# Mutating a minibinder against a cyclic nucleotide-binding domain-containing protein

The target is a cyclic nucleotide-binding domain-containing protein from Alphaproteobacteria.

Target sequence: MVQNNEILTLLKTELVDQLGTKGVDLFNQLNVSDWGAFFRIGERLLFEQNSVILHAGRRGEAIYFLTQGQVRVEQNNNQETVQLAQLESGCIFGEMAFLDGEQVSADVIADSHVEVIQVAYRDLEKLIEEDDAFSCHFYQSLAVTLSRRLRATNKIISQLN

Starting binder sequence: MAKRLVTPEEVRRSRPFRAALRAYENGDKEAVRRLVGGRRYRNAFERLVFRTAMIEELERRLQ

Predicted structure:
Amino acid sequence: MVQNNEILTLLKTELVDQLGTKGVDLFNQLNVSDWGAFFRIGERLLFEQNSVILHAGRRGEAIYFLTQGQVRVEQNNNQETVQLAQLESGCIFGEMAFLDGEQVSADVIADSHVEVIQVAYRDLEKLIEEDDAFSCHFYQSLAVTLSRRLRATNKIISQLN
Amino acid sequence: MAKRLVTPEEVRRSRPFRAALRAYENGDKEAVRRLVGGRRYRNAFERLVFRTAMIEELERRLQ
Repeated sequence: MVQNNEILTLLKTELVDQLGTKGVDLFNQLNVSDWGAFFRIGERLLFEQNSVILHAGRRGEAIYFLTQGQVRVEQNNNQETVQLAQLESGCIFGEMAFLDGEQVSADVIADSHVEVIQVAYRDLEKLIEEDDAFSCHFYQSLAVTLSRRLRATNKIISQLN
Repeated sequence: MAKRLVTPEEVRRSRPFRAALRAYENGDKEAVRRLVGGRRYRNAFERLVFRTAMIEELERRLQ
């Protein structure tokens, strides 16, 4: 019993390490069954460095779970590009347009070779409707992620004072 | 890069998965780490699927 629990703890720790933990707002409130459901409806996509994955101003149609590599989030005005964030494996993006129905607010660009799981909003909505436990855990994960991102933004703003 | 998205069910039937379960049954934590750690899987997604499937299986056995 204790030995078996130790191995399970090790595997869970290595899963967290795979998803990246160093100051990154991990999207990891899903349990194993939830991840299985997510993988079954998702499509694996690969991007080369500097490929644009999401274009600001376009209609959001999918969320993305970053499984390998890094992306940067940029906002362009006509004369300046501002990097708003860098996301690592274990992070989700495209979620804001899913939640509020607004256009994509910033460019998301591959900052390395990138692998993602893409889940179309339609497929995600169907899973949410069909699986109450997944729905609960998914929205909990979004809430935690958004809280962490807001805290990080507030810290940056307080430093600009 | 040509491989399709693997499912947890496909992973559970694979030889590496069965080897990891045998290592677990023998209490060989280091062998479990090596087999799950993705040396045979070059794709980060495949490693994630393998790890999640193994965790799910072990949780089921500990019920």

Every structure and binding outcome here is a computer prediction, not a measurement.

## Round 1: Arg33→Ser + Arg51→Glu + Ile55→Val

The starting binder, the first incumbent, has no reliable docked position, so its residues have no assignable contacts. Replacing Arg33 in its third helix and Arg51 and Ile55 in its fourth is computed to be unfavorable. The variant's placement is just as uncertain.

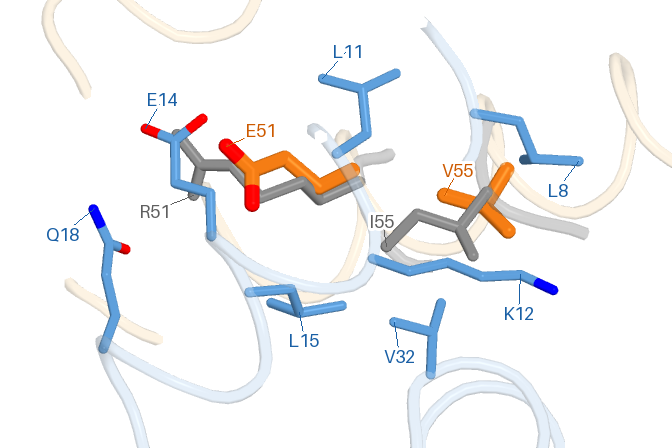
Ile55→Val and Arg51→Glu near target Leu11, Glu14, Leu15 and Gln18, with old side chains gray, new ones orange and target residues blue. Dashes in these pictures mark polar contacts in a single prediction; only those that persist from model to model count as bonds in the text.

## Round 2: Phe45→Met + Leu58→Tyr + Glu59→Asp

These mutations all fall in the binder's fourth helix, where partners are still unknown. The combination is computed to be unfavorable, and no dependable complex emerges to explain why.

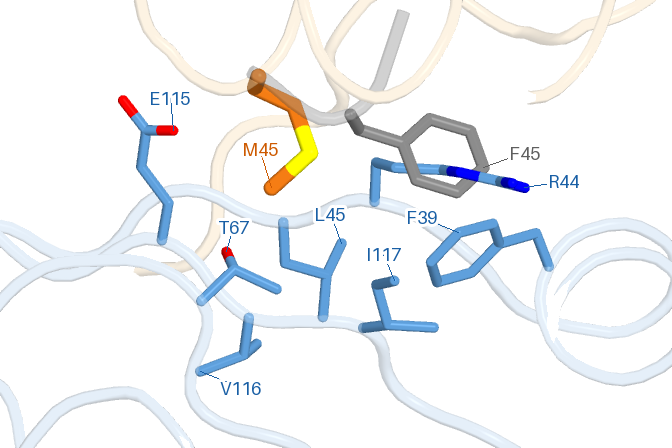
Phe45→Met near target Phe39, Thr67, Glu115 and Ile117.

## Round 3: Gly27→Val + Lys29→Gln + Glu56→Met

A binder loop glycine gains a branched side chain, and two helical charges disappear, all at sites without established contacts. The computed effect is unfavorable, with docking still unresolved.

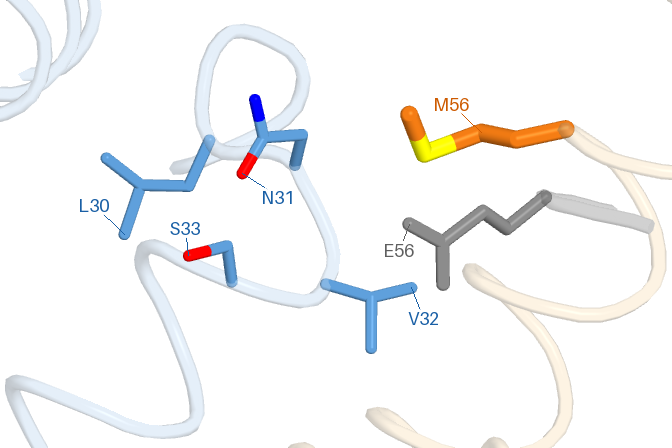
Glu56→Met near target Asn31, Val32 and Ser33.

## Round 4: Leu5→Ile + Glu59→Arg

This round reshapes the binder's loop residue Leu5 and reverses the charge at Glu59, neither of which has a known partner. The pair comes out unfavorable in the calculation, and the binder remains unplaced.

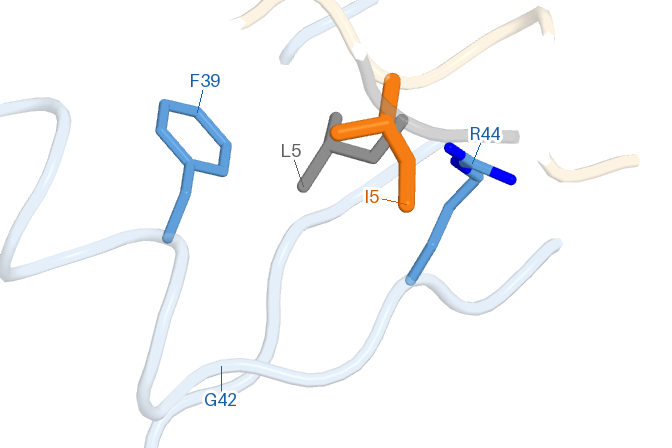
Leu5→Ile near target Phe39, Gly42 and Arg44.

## Round 5: Lys29→Met + Val49→Phe + Met54→Asn

Two helical binder positions become more hydrophobic and one more polar, again with no trustworthy contacts to start from. Together they are computed to be unfavorable, for no visible structural reason.

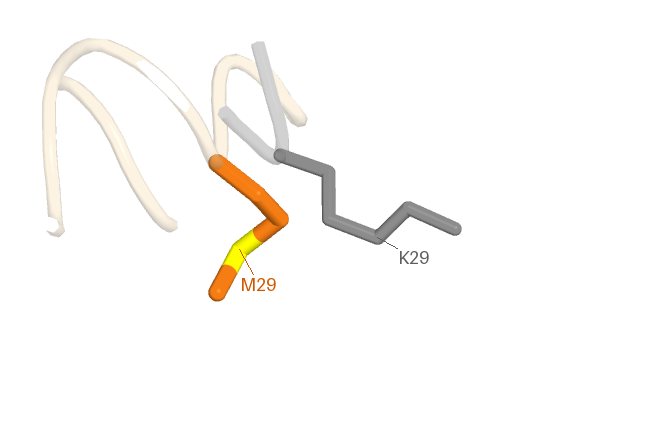
Lys29→Met with the old binder overlaid on the new pose and no target residue near enough to draw.

## Round 6: Lys29→Arg

Binder Lys29, whose partners are undefined, keeps its positive charge. The swap is computed to be about neutral and leaves the docking uncertain, so the starting sequence remains the incumbent.

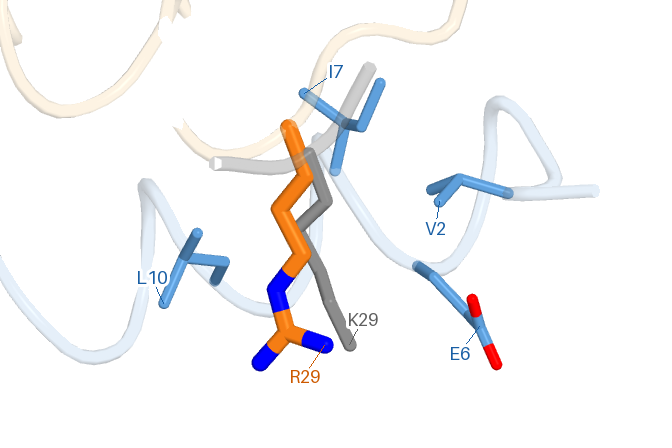
Lys29→Arg near target Glu6, Ile7 and Leu10.

## Round 7: Phe45→Ser

Binder Phe45, near the start of the fourth helix and without assigned contacts, loses its ring for a small hydroxyl-bearing side chain. This is computed to be strongly favorable, and the variant becomes the incumbent.

A well-defined complex now appears. Ser45 hydrogen-bonds to target Thr67 and Glu115, adds a backbone hydrogen bond to Glu115, and rests against target Ile117. A small polar residue probably lets the helix approach these strands and satisfy their polar groups. Neither phenylalanine nor the methionine tried in round 2 offers that chemistry.

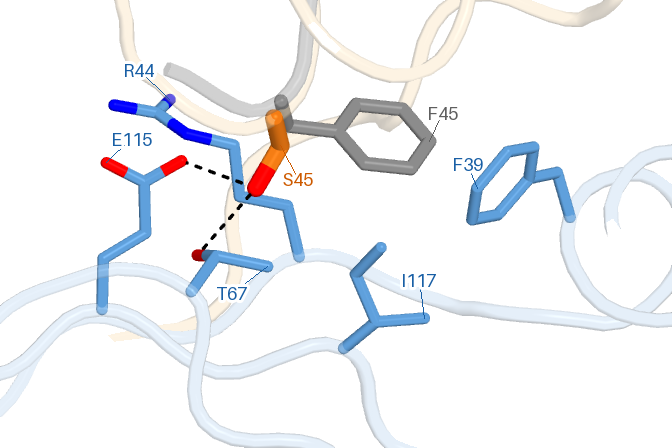
Phe45→Ser near target Thr67, Glu115 and Ile117.

## Round 8: Leu48→Ile

In the binder's fourth helix, Leu48 nestles against target Gln18, Leu19, Phe39 and Phe65. Its isomer is computed to be strongly unfavorable, and the incumbent stays.

The complex is no longer reliably placed. Isoleucine branches closer to the backbone, which may fit poorly with the neighboring residues of this particular design.

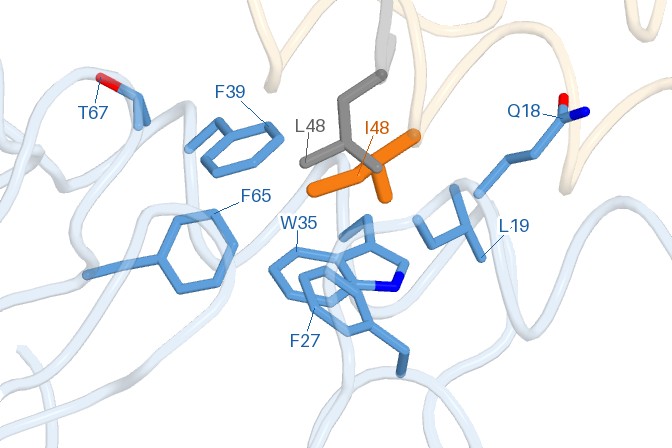
Leu48→Ile near target Gln18, Leu19, Phe39 and Phe65.

## Round 9: Leu48→Ile + Arg51→Tyr + Thr52→Ile

The same substitution returns with two others in that helix. Binder Arg51 hydrogen-bonds to target Gln18, while binder Thr52 lies against target Leu15, Val32 and Phe39. The trio is computed to be strongly favorable, and all three mutations are carried forward.

On the target, Ile48 still meets Gln18, Leu19 and Phe39 but trades Phe65 for Thr67. Tyr51 lies along the target's Leu11, Glu14, Leu15 and Gln18 and hydrogen-bonds to Glu14. Ile52 fits against target Leu15, Trp35, Gly36 and Phe39. Elsewhere, binder Glu56 gains a salt bridge to target Arg40, while binder Leu5 and Pro8 give up some contacts.

Better coverage of the hydrophobic surface between the target's helices is a likely reason, though no single mutation can take the credit. Set beside round 8, this shows that a substitution's effect can depend on its neighbors.

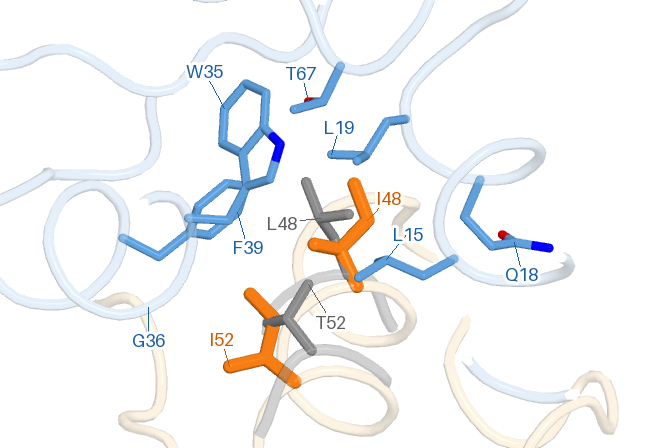
Leu48→Ile and Thr52→Ile near target Leu15, Leu19, Trp35 and Phe39.

## Round 10: Ala2→Trp + Tyr51→Arg + Glu56→Trp

Ala2, in the binder's opening strand, only grazes target Glu43, Arg44 and Leu45. Binder Tyr51 covers the target helix around Glu14, and binder Glu56 pairs with target Arg40. The calculation finds this set strongly unfavorable.

Trp2 merely brushes target Arg44, Arg51 only hydrogen-bonds to target Gln18, and Trp56 leans on target Val32 and Ser33. Losing both the tyrosine's packing and the salt bridge plausibly outweighs the new contacts.

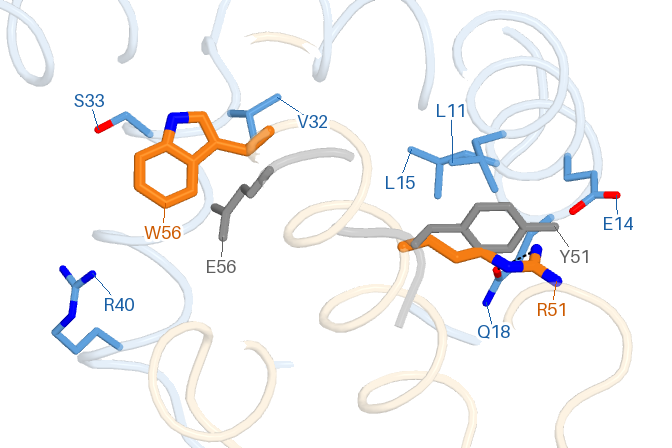
Tyr51→Arg and Glu56→Trp near target Glu14, Gln18, Val32 and Arg40.

## Round 11: Leu5→Phe

Binder Leu5 sits against target Phe39, Arg44 and Ile117. Phenylalanine is computed to make little difference and is not adopted.

The ring keeps target Phe39 and Ile117 but loses Arg44, and two hydrogen bonds elsewhere disappear. The site seems to tolerate extra bulk without rewarding it.

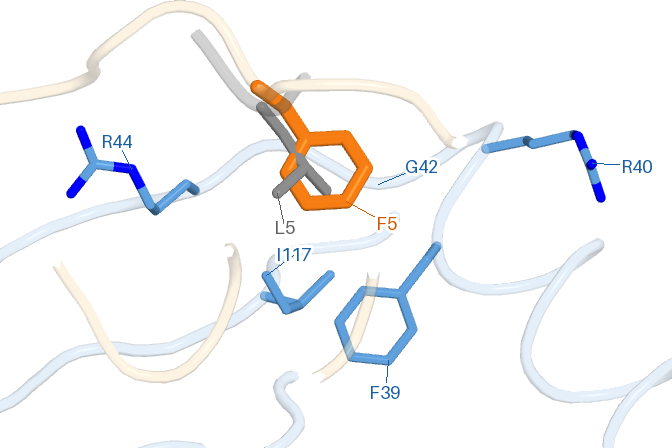
Leu5→Phe near target Phe39, Arg44 and Ile117.

## Round 12: Ala44→Gln + Arg47→Lys

At the head of the binder's fourth helix, Ala44 touches target Thr67 and makes a backbone hydrogen bond to target Gln68. Binder Arg47 hydrogen-bonds to target Gln18. The pair is computed to be favorable and enters the incumbent.

Gln44 hydrogen-bonds to both the side chain and backbone of target Gln18 while contacting target Thr67 and Gln68. Lys47 now simply rests against that same Gln18. The longer amide side chain may suit this polar edge by spanning helix and strand, but the two mutations are not tested separately.

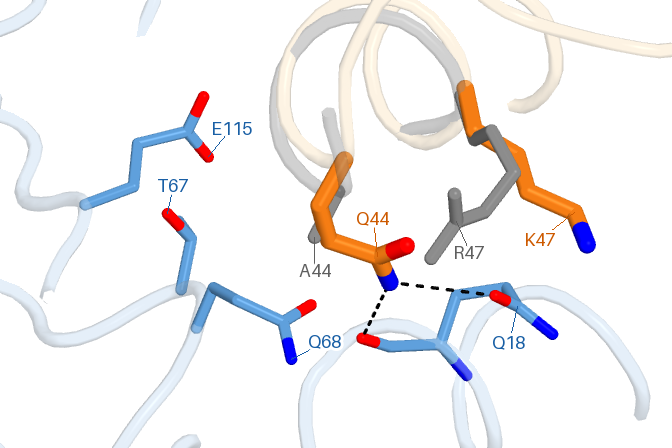
Ala44→Gln and Arg47→Lys near target Gln18, Thr67 and Gln68.

## Round 13: Asn43→Ser

Asn43, in the loop before the binder's fourth helix, lies against target Arg44. The computed outcome is essentially unchanged, so asparagine stays.

Ser43 scarcely reaches target Arg44 and Glu115, but binder Ser45 gains a hydrogen bond to that arginine, perhaps compensating.

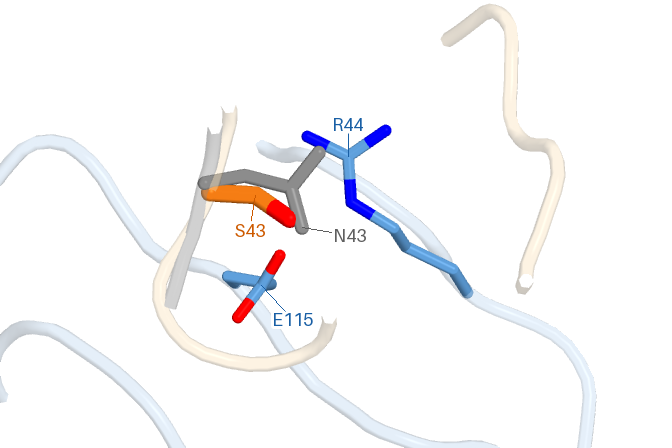
Asn43→Ser near target Arg44 and Glu115.

## Round 14: Pro8→Ile + Tyr24→Trp + Leu58→Asn

From three different binder helices, Pro8 contacts target Arg40, Tyr24 contacts target Ile7, and Leu58 contacts target Leu8. Changing all three is computed to be strongly unfavorable.

Ile8 adds target Gly36 and Trp24 adds target Asn4, but Asn58 only skims target Leu8 and Leu11. Binder Ala2, Leu5 and Tyr51 each lose a contact too. A polar residue facing leucines is one plausible cost, although the other mutations may contribute.

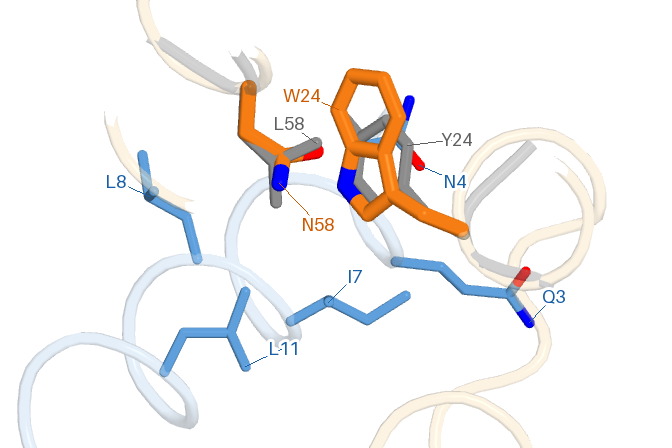
Tyr24→Trp and Leu58→Asn near target Asn4, Ile7, Leu8 and Leu11.

## Round 15: Glu9→Pro + Tyr51→Trp + Glu59→Trp

Binder Glu9 and Glu59 form salt bridges with target Arg40 and Lys12, respectively, and Glu59 also touches target Leu8. Binder Tyr51 packs against and hydrogen-bonds to target Glu14. The computed result is strongly unfavorable.

No credible docking survives. Removing two charge pairs, putting proline in a helix and enlarging a well-fitted ring could each be responsible.

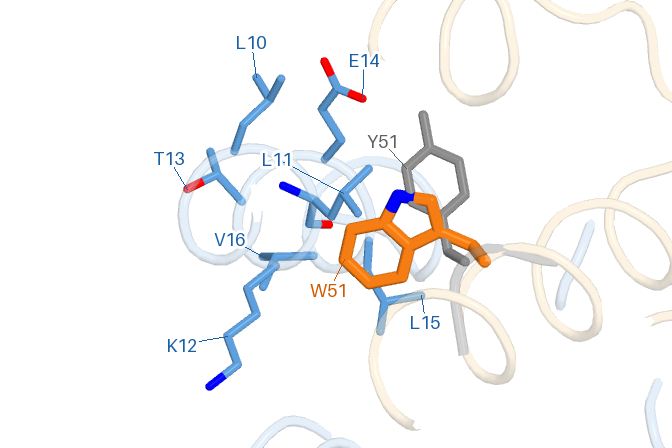
Tyr51→Trp with the variant overlaid on the earlier pose, near target Leu11, Glu14 and Leu15.

## Round 16: Asn26→Asp

Asn26, in the binder's second helix, has no persistent contact with the target. Adding a charge is computed to be roughly neutral, and the incumbent stands. Asp26 finds no lasting partner either, which probably explains the indifference.

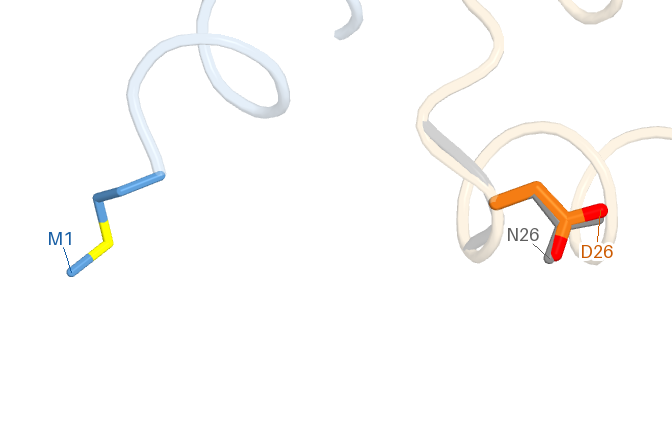
Asn26→Asp shown with target Met1.

## Round 17: Met1→Tyr

Binder Met1 pairs with target Leu46 through a backbone-to-backbone hydrogen bond. Tyrosine here is computed to be unfavorable.

Tyr1 keeps that bond and adds packing against target Leu46, while binder Lys47 gains a hydrogen bond to target Gln18. These contacts do not explain the decline, a reminder that more contacts need not mean better predicted binding.

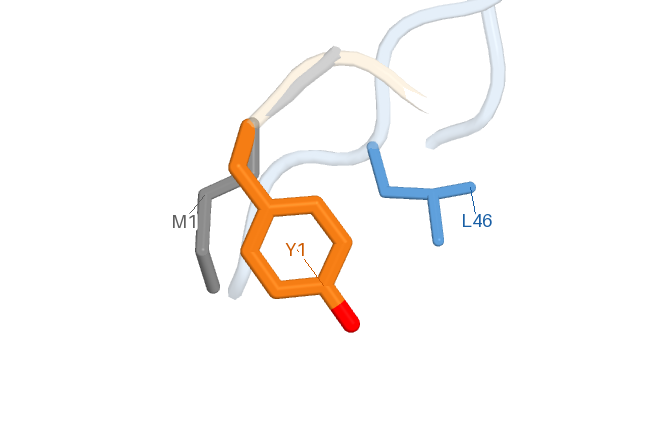
Met1→Tyr beside target Leu46.

## Round 18: Met1→Ser + Arg12→Leu + Glu59→Asp

Binder Met1 pairs with target Leu46, binder Arg12 sits near the like-charged target Arg40, and binder Glu59 engages target Leu8 and Lys12. This combination is computed to be strongly unfavorable.

Asp59 retains both partners, and Leu12 removes the like-charge pairing without finding a steady contact. Ser1 loses the backbone bond and hardly touches target Leu45, while binder Ile48 and Ile52 shed some packing. A loosened strand and helix may account for the result, but the individual effects are unresolved.

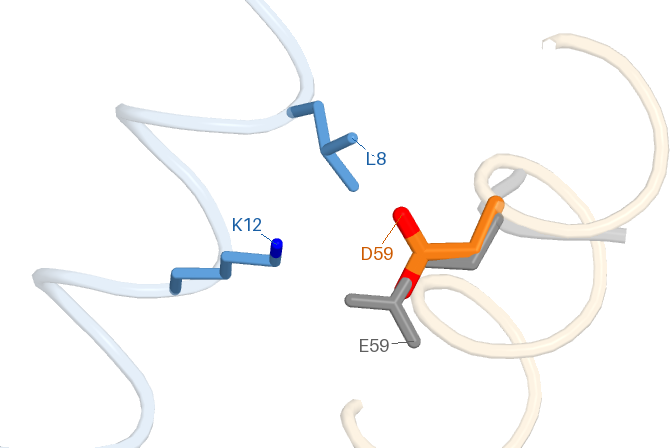
Glu59→Asp near target Leu8 and Lys12.

## What the predictions favor

The best design overall is the incumbent from round 12, carrying Ala44→Gln + Phe45→Ser + Arg47→Lys + Leu48→Ile + Arg51→Tyr + Thr52→Ile. Its predicted binding is far better than the start's, with a confidently modelled interface.

Final binder sequence: MAKRLVTPEEVRRSRPFRAALRAYENGDKEAVRRLVGGRRYRNQSEKIVFYIAMIEELERRLQ

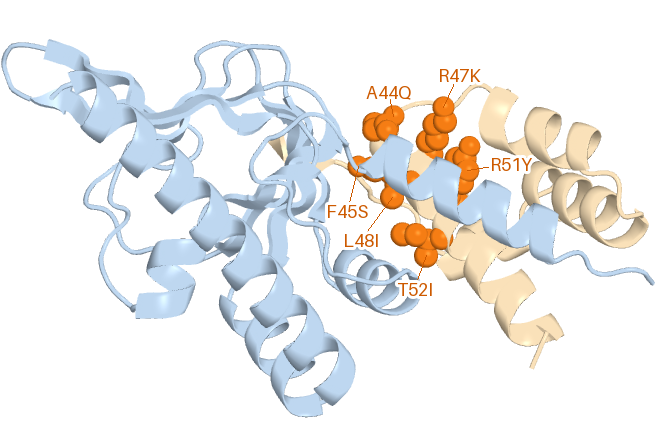
The final complex, with the target pale blue, the binder pale orange and side chains that differ from the start as orange spheres.

The predictions favor a binder whose fourth helix carries the interface and begins with polar residues. The clearest preference is for a small hydrogen-bonding serine at binder position 45, facing target Glu115. Glutamine at binder position 44, introduced with lysine at 47, suits the edge around target Gln18.

Further along, the target's Leu11, Leu15, Leu19, Trp35 and Phe39 call for hydrophobic partners. Binder Ile48, Tyr51 and Ile52 are favored as a set, with the tyrosine also hydrogen-bonding to target Glu14. Binder Ile55 and Leu58 extend this nonpolar face to target Leu8.

Around that core, the modelled complex pairs binder Glu9 and Glu56 with target Arg40, and binder Glu59 with target Lys12. The binder's opening strand bonds to the backbone of target Arg44 and Leu46.

The predictions argue against phenylalanine at binder position 45, isoleucine at 48 without its accompanying mutations, and tyrosine at 1. Replacing Tyr51, removing the acidic side chains, making Leu58 polar and shrinking Met1 also look risky, though that evidence comes only from combined mutations.